# Designing a Three-Helix Minibinder Against a Copia-like N-terminal Domain

## The two chains

The target was a retrotransposon Copia-like N-terminal domain-containing protein from Pentapetalae; the chain shown may be one domain of it.

Target sequence: MCLVSTLLDGNNYLPWSKTVKLALGAKMKLGFINGKTVKPKEDSEEYEQWIRNDCMVRSWILNSISKEIVEAFLYTSSAHELWEELASRYGESNGPMVYQLQREIASA

The binder was a 70-residue minibinder with three helices.

Starting design: SIEDRIREFIREFFDEDITPDDLEQLIEQVEAILENHDDGDEDEEDEEDRRNYKAFLRAALRILNELRNQ

Folding the sequences together gives this model.
Amino acid sequence: MCLVSTLLDGNNYLPWSKTVKLALGAKMKLGFINGKTVKPKEDSEEYEQWIRNDCMVRSWILNSISKEIVEAFLYTSSAHELWEELASRYGESNGPMVYQLQREIASA
Amino acid sequence: SIEDRIREFIREFFDEDITPDDLEQLIEQVEAILENHDDGDEDEEDEEDRRNYKAFLRAALRILNELRNQ
């Protein structure tokens, strides 16, 4: 399953990330990327369902990333880790410059 | 109401840094998701979960269109 109609390509992180958050919010799975759905103890009854959901969310996000860049994220171990790596790579390096341009456009 | 919660949800992660072009792309993506009937996965949820998912996205789309028209 893909959460978006346009895959992440390195130039569209901002609208892509908001689409993913909307879809995950609508699926009631947003907690897997914002840390609010806490991983239970691995020997608990709740763990198997949690890990299935976490793997499913991670898979959905991976399927929403273009094939050219997805390989760098295949080693992540959770949906939360995947989301943090995406934000680190595409949010920090481009965010300040994109934010400045968007602010100038809105104020013009 | 569910619309009020969705409105707050959208307000929290737009933070007013999205361009009009990015907003248009987001709207188009949500429209495409709603038109796609193939949203089955290995956890085939019941009809209520699928209905709630689509209802959430339709409400979000209405709010996004309001933002675009302002």
């Amino acid at each position: 399953m893909c959460l978006v109609s346009t895959l992440l390509d390195g130039n569209n992180y901002l609208p892509w990330s908001k689409t993913v958050k909307l879809a995950l919010g609508a699926k009631m799975k947003l907690g897997f990327i914002n840390g609010k759905t806490v991983k239970p103890k691995e020997d608990s009854e709740e763990y198997e369902q949690w890990i299935r959901n976490d793997c499913m969310v991670r898979s959905w996000i991976l399927n929403s990333i273009s094939k050219e860049i997805v390989e760098a994220f295949l080693y992540t171990s959770s949906a939360h880790e995947l989301w943090e790596e995406l934000a680190s790579r595409y949010g920090e390096s481009n965010g300040p410059m994109v934010y400045q341009l968007q602010r100038e456009i809105a104020s013009a | 109401s569910i619309e009020d919660r969705i409105r707050e949800f959208i307000r929290e992660f737009f933070d007013e840094d999205i361009t009009p072009d990015d907003l248009e792309q987001l709207i188009e993506q949500v429209e495409a998701i709603l038109e796609n009937h193939d949203d089955g996965d290995e956890d085939e949820e019941d009809e209520e979960d699928r209905r709630n998912y689509k209802a959430f996205l339709r409400a979000a789309l209405r709010i996004l269109n309001e933002l675009r028209n302002q």

Everything that follows, structures and outcomes alike, was computed; nothing was measured at the bench.

## The site and the starting interface

The site was a mostly helical surface of the target, running from Leu14 to Leu30, with a loop from Leu3 to Thr6 beside it. Its character was mixed. Leu22, Ala23 and Ala26 offered a greasy strip, while Lys18, Lys21 and Lys27 brought positive charge, along with long carbon chains that a hydrophobic side chain can lie against.

In the starting model, binder helix 1 set Phe9, Ile10 and Phe13 around the target's Leu22, with Phe14 against Lys18. On helix 2, Leu26 covered Lys18 and Thr19, Gln29 touched Thr19, Asp22 met Pro15, and Ile33 reached Val4. Helix 3 laid Tyr53, Phe56 and Leu57 along the alanine strip. At each step below, substitutions were made on the working design, which at the outset was this one.

## First look at helices 3 and 2

The first step was Y53F, on helix 3. It ranked about the same, so the working design stayed as it was. Tyr53 had lain against the target's Ala23, Ala26 and Lys27, and Phe53 covered the same three residues. The two side chains differ only by a hydroxyl, which seems to have counted for little here.

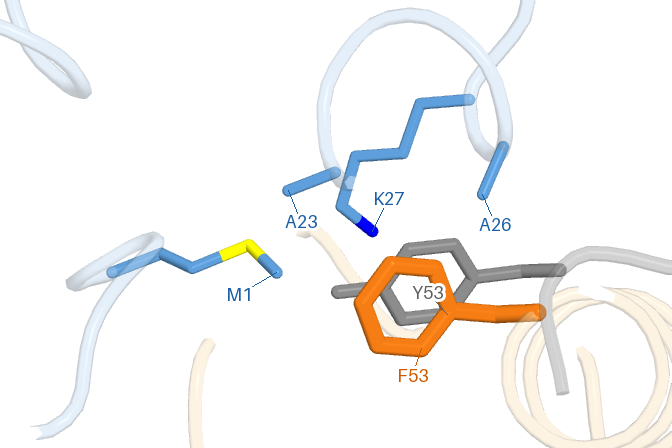
Close-up of Y53F, with the old side chain in gray, the new one in orange and the target's Met1, Ala23, Ala26 and Lys27 in blue. Each close-up shows one of several predicted models, with close polar atoms joined by dashes; the text goes by what most predictions agree on, which may be fewer bonds.

Next came L26F, in the middle of helix 2. This ranked worse and was not kept. Leu26 had rested on the target's Lys18 and Thr19; Phe26 held both and added Leu22. More contact did not bring a better prediction, and one possible reason is that the larger ring was a poor fit in a space that leucine already filled.

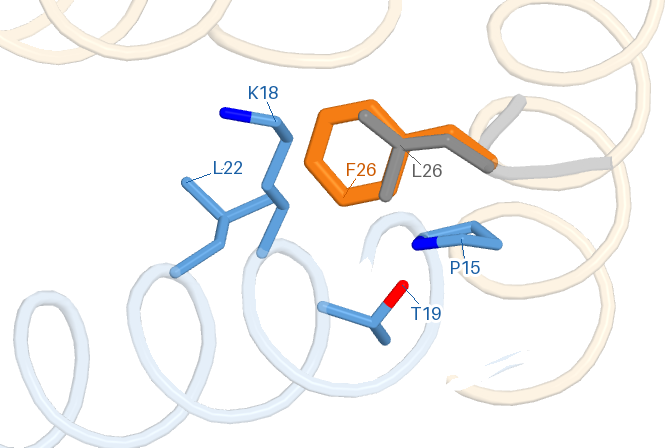
Close-up of L26F, with the target's Pro15, Lys18, Thr19 and Leu22.

The third step, A60P, changed a small residue on helix 3. It ranked far worse, and the working design was unchanged. Ala60 had made only slight contact with the target's Leu22. With Pro60, the model no longer placed the binder with any confidence, so there are no new contacts to compare. Proline fits badly inside a helix, and a disturbed helix 3 is the likely cause.

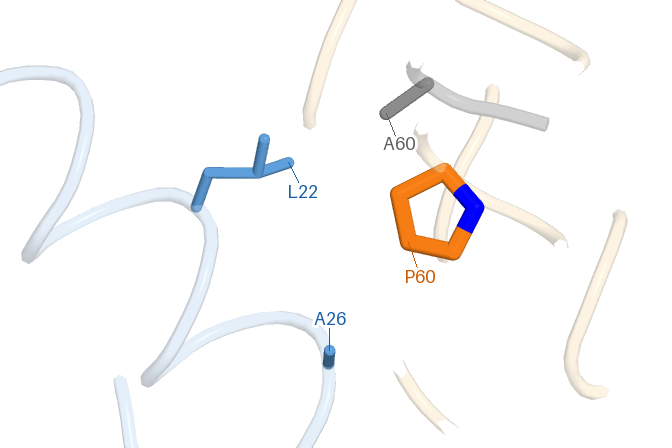
Close-up of A60P, with the target's Leu22 and Ala26.

## Helix 1 and the loops

I18D, in the loop after helix 1, ranked about the same, and Ile18 remained in the working design. Ile18 had only brushed the target's Leu14 and Lys18, whereas Asp18 formed a salt bridge with Lys18. Opposite charges suit each other, but binder Phe9 lost its contact with Lys21 in the same model, which may have offset the gain.

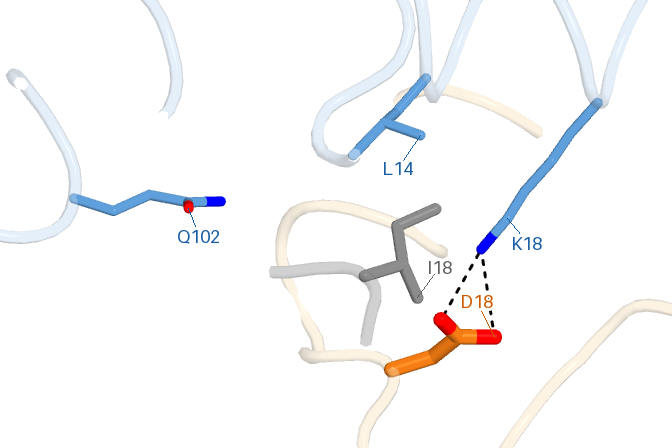
Close-up of I18D, with the target's Leu14, Lys18 and Gln102.

Then F14L was tried, near the end of helix 1. It too ranked about the same and was not carried forward. Phe14 had lain against the target's Lys18, and Leu14 did likewise, though Phe9 again lost Lys21. Either hydrophobic side chain appears able to cover the carbon chain of that lysine.

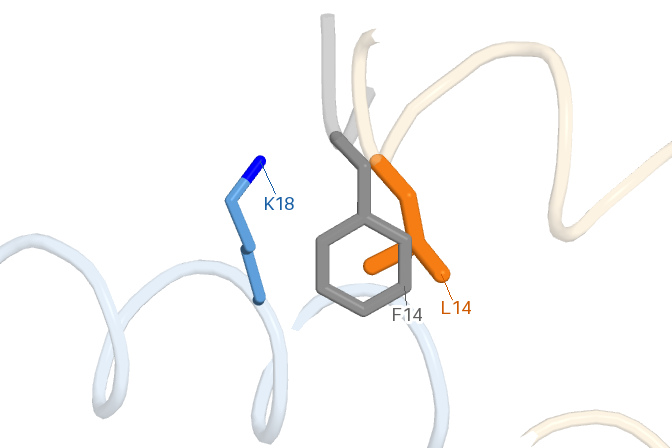
Close-up of F14L, with the target's Lys18.

D43Q moved attention to the long acidic loop between helices 2 and 3. The ranking was about the same, and Asp43 stayed. Asp43 had touched the target's Met56; Gln43 had no steady partner. Losing both the charge and the contact made no clear difference, which suggests that this contact contributed little.

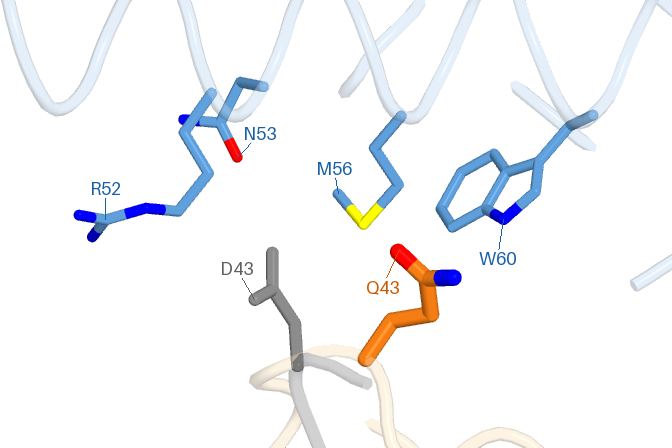
Close-up of D43Q, with the target's Arg52, Asn53, Met56 and Trp60.

In the same loop, D41E also ranked about the same, leaving the working design as it was. Asp41 had come only marginally near the target's Met1 and Trp60, and Glu41 settled against nothing. The substitution kept the negative charge and merely lengthened the side chain, so a flat result is unsurprising.

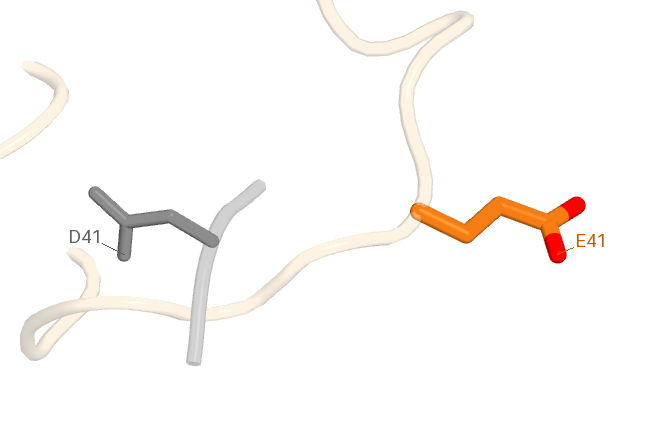
Close-up of D41E, the old binder laid onto the new pose, with no target residue close enough to be drawn.

Back on helix 1, F9L was the following substitution. It ranked better, and Leu9 entered the working design. Phe9 had covered the target's Lys21, Leu22 and Leu30, while Leu9 was modelled against Leu22 alone. Elsewhere, binder Gln29 gained a hydrogen bond to the backbone of the target's Thr6. The smaller side chain may have let the helices settle more favorably, but the direct contacts at position 9 do not explain the gain.

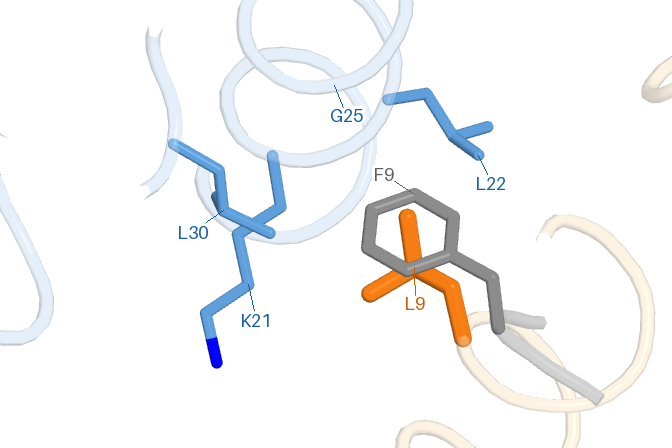
Close-up of F9L, with the target's Lys21, Leu22, Gly25 and Leu30.

## Helix 3 aromatics and the edge of helix 2

With Leu9 in place, Y53W was tested. It ranked worse, so Tyr53 stayed. Trp53 kept the target's Ala26 and Lys27 but gave up Ala23, and Gln29 lost its contact and hydrogen bond with Thr6. Phenylalanine had been tolerated here, so the bulk of tryptophan, rather than aromatic character, is the likelier problem.

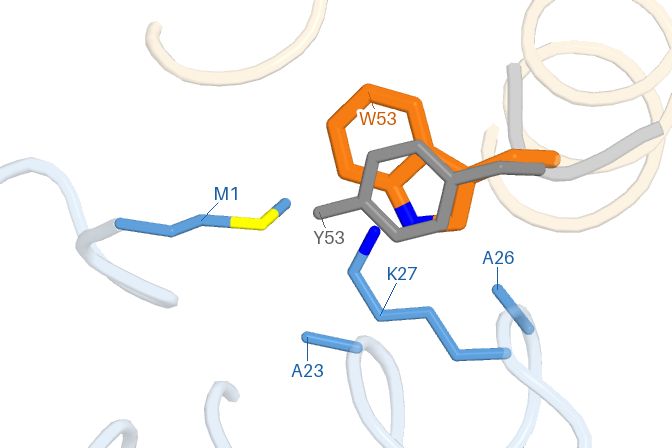
Close-up of Y53W, with the target's Met1, Ala23, Ala26 and Lys27.

The next step combined I33E, D38N and L57F, on helix 2, the acidic loop and helix 3. The set ranked worse and was dropped whole. Ile33 had touched the target's Val4; Glu33 touched Val4 and Ser5 and hydrogen-bonded to Ser5, both side chain and backbone. Position 38 had no steady contact before or after. Leu57 had covered Leu22 and Ala26, and Phe57 covered Thr19, Leu22 and Ala23. Meanwhile, Asp22 lost Pro15, and Gln29 lost a hydrogen bond to the backbone of Ser5. The new bonds may simply have replaced old ones, but no single substitution can be blamed.

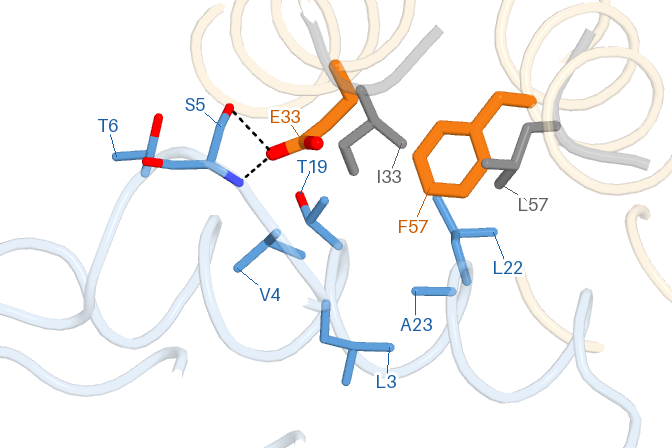
Close-up of I33E and L57F, with the target's Leu3, Val4, Ser5, Thr6, Thr19, Leu22 and Ala23.

L26F then returned, this time beside Leu9. It ranked far worse, and Leu26 was retained. As before, Phe26 added the target's Leu22 to Lys18 and Thr19. Around it, Gln29 gained a hydrogen bond to Thr19 but lost those to the backbones of Ser5 and Thr6, and Asp22 lost Pro15. The added bulk plausibly disturbed the polar contacts nearby.

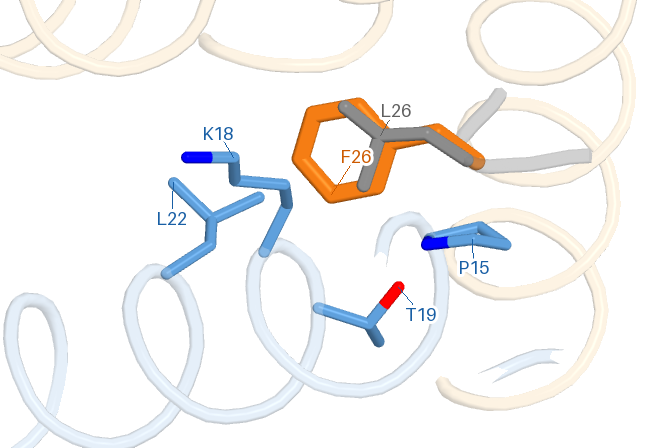
Close-up of L26F beside Leu9, with the target's Pro15, Lys18, Thr19 and Leu22.

L57Y, on helix 3, ranked far worse as well, and the working design held. Leu57 had covered the target's Leu22 and Ala26; Tyr57 touched only Ala23. Arg5 gained Met28 and Gln29 gained a bond to Thr19, but Gln29 lost Thr6, and Tyr53 lost Ala23. A polar hydroxyl probably sits poorly in this greasy spot.

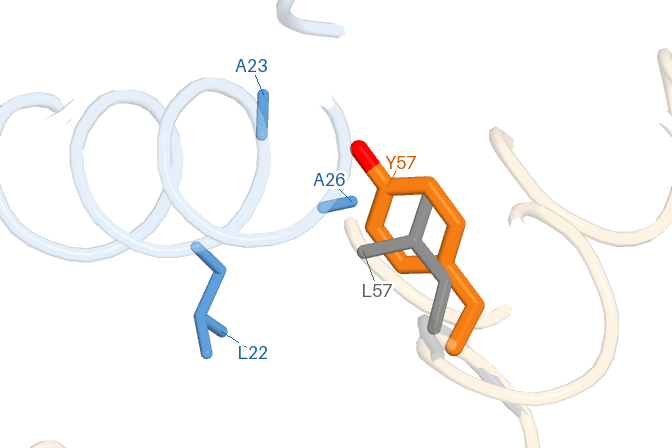
Close-up of L57Y, with the target's Leu22, Ala23 and Ala26.

One position earlier, F56Y ranked better, and Tyr56 joined Leu9 in the working design. Phe56 had rested on the target's Gly25 and Ala26, and so did Tyr56. The listed contacts were the same, so they do not account for the improvement; perhaps the hydroxyl suited a partly polar setting.

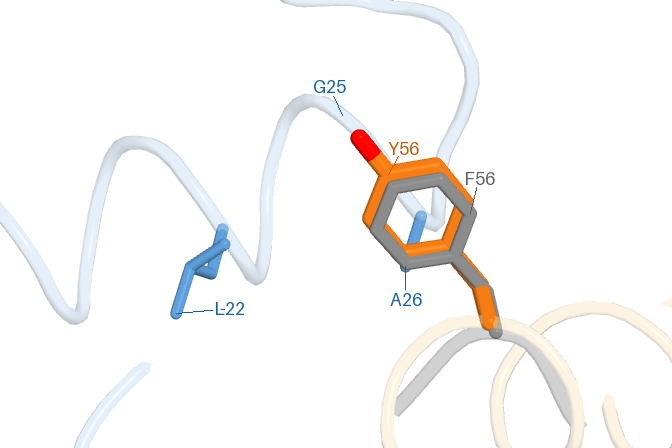
Close-up of F56Y, with the target's Leu22, Gly25 and Ala26.

## Helix 1 again, then across the helices

I10Y, on helix 1, ranked far worse and was set aside. Ile10 had met the target's Leu22, and Tyr10 still did. The damage appeared around it: Phe13 lost Lys18 and Leu22, and Asp22 lost Pro15. The larger side chain may have pushed its neighbors out of place.

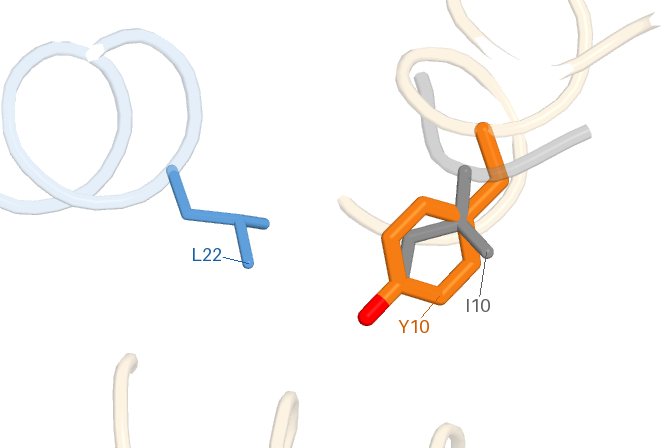
Close-up of I10Y, with the target's Leu22.

E16W, further along the same helix, ranked worse, so Glu16 remained. Glu16 had formed a salt bridge with the target's Lys18. Trp16 gave that up and lay against Gly95 instead, while Tyr53 lost Ala23. Replacing a charge that matched the lysine is a reasonable explanation for the decline.

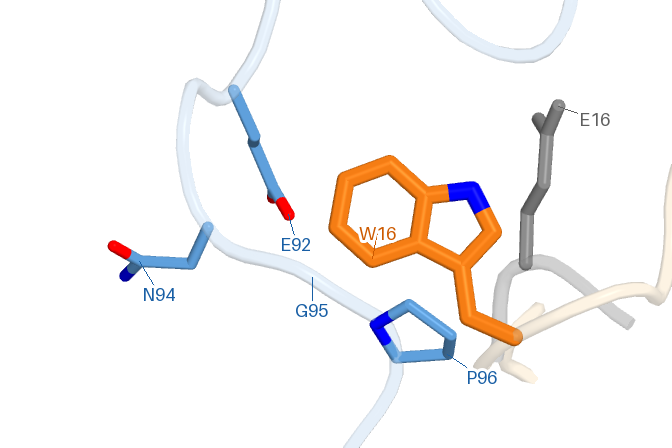
Close-up of E16W, the old binder laid onto the new pose, with the target's Glu92, Asn94, Gly95 and Pro96.

A combined step followed: Q25R on helix 2, with R50W and L57F on helix 3. Together they ranked better, and all three were carried forward. Gln25 had touched the target's Pro15; Arg25 kept that contact, added Asn12 and hydrogen-bonded to the backbone of Asn11. Position 50 had no steady contact either way. Leu57 had covered Leu22 and Ala26, and Phe57 covered Leu22 and Ala23. Gln29 exchanged its hydrogen bonds to Ser5 for one to Thr19 and gained Pro15, Arg5 gained Met28, and Asp22 lost Pro15. The longer reach of Arg25 may have helped, but the three were never separated.

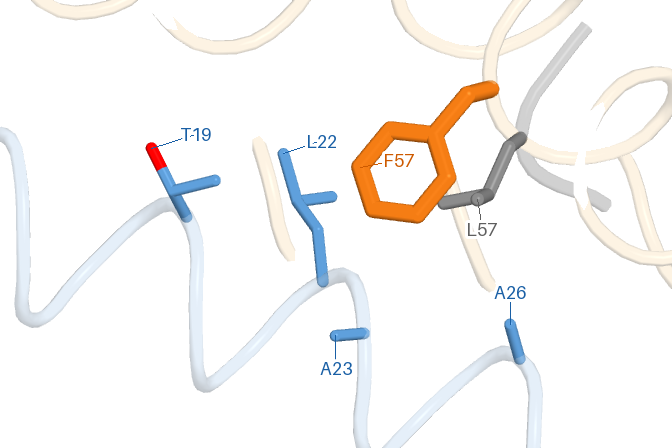
Close-up of L57F, with the target's Thr19, Leu22, Ala23 and Ala26.

Another trio, I6T, L26H and A60M, was placed on that design. It ranked far worse and was rejected. Ile6 had barely met the target's Leu22, Leu26 had covered Lys18 and Thr19, and Ala60 had touched Leu22. In the new model, the binder sat elsewhere: Thr6 was just within reach of Arg52, His26 contacted Ser59, Trp60 and Asn63, and Met60 lay on Cys55 and Met56. Loss of greasy surface at positions 6 and 26 may have weakened the original placement, though the shares cannot be divided.

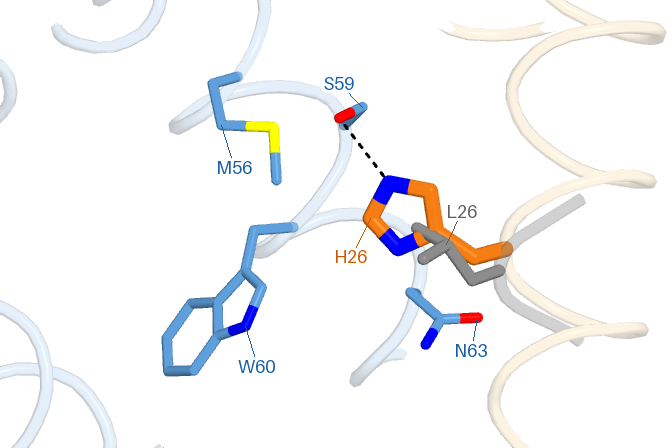
Close-up of L26H, the old binder laid onto the new pose, with the target's Met56, Ser59, Trp60 and Asn63.

The overall best was therefore the design carrying F9L, F56Y, Q25R, R50W and L57F, which ranked far better than the start, with a confidently predicted interface.

Final design: SIEDRIRELIREFFDEDITPDDLERLIEQVEAILENHDDGDEDEEDEEDWRNYKAYFRAALRILNELRNQ

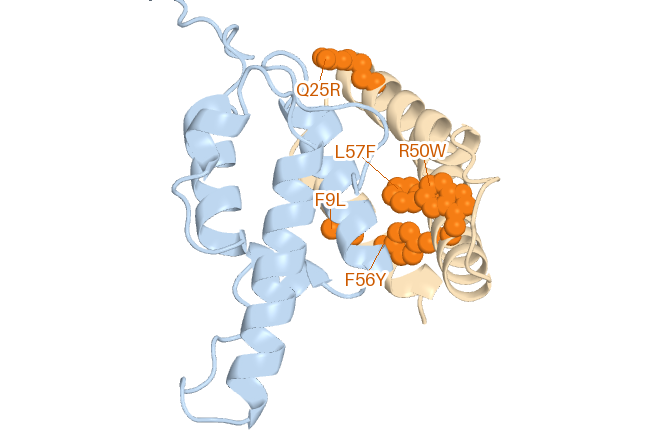
The whole final complex, target in pale blue and binder in pale orange, with the side chains that differ from the start as orange spheres.

## What this target wants from a binder

The predictions favor a compact, greasy core around the target's Leu22. On helix 1, that means leucine at 9, isoleucine at 10 and the original Phe13, which was never varied. Tyrosine at 10 is best avoided.

On helix 2, Leu26 is the position to protect: phenylalanine did poorly on two backgrounds, and histidine appeared only in a failed trio. Gln29, also never varied, supplies polar contacts to the target's Thr6 and Thr19. Arg25 looks promising beside Asn11 and Asn12, but its own share is unproven. Ile33 is a sensible default, since glutamate was tried only in company.

Helix 3 should lay aromatic rings on the alanine strip. Position 53 takes tyrosine or phenylalanine but not tryptophan. Tyrosine is favored at 56, where the final model also shows it hydrogen-bonding to the backbone of Leu22. Position 57 wants a purely hydrophobic side chain: leucine served well, tyrosine did not, and phenylalanine was in one set that ranked worse and one that ranked better. Ala60 should not become proline, and methionine there is untested alone.

Near the target's Lys18, negative charge at 16 is worth keeping, while 18 accepts isoleucine or aspartate and 14 accepts phenylalanine or leucine. The acidic loop at 41 and 43 tolerated its small changes, so design effort is better spent on the helices. The broad lesson is that extra size or extra contacts did not reliably bring a better prediction; fit with the neighbors seems to matter more.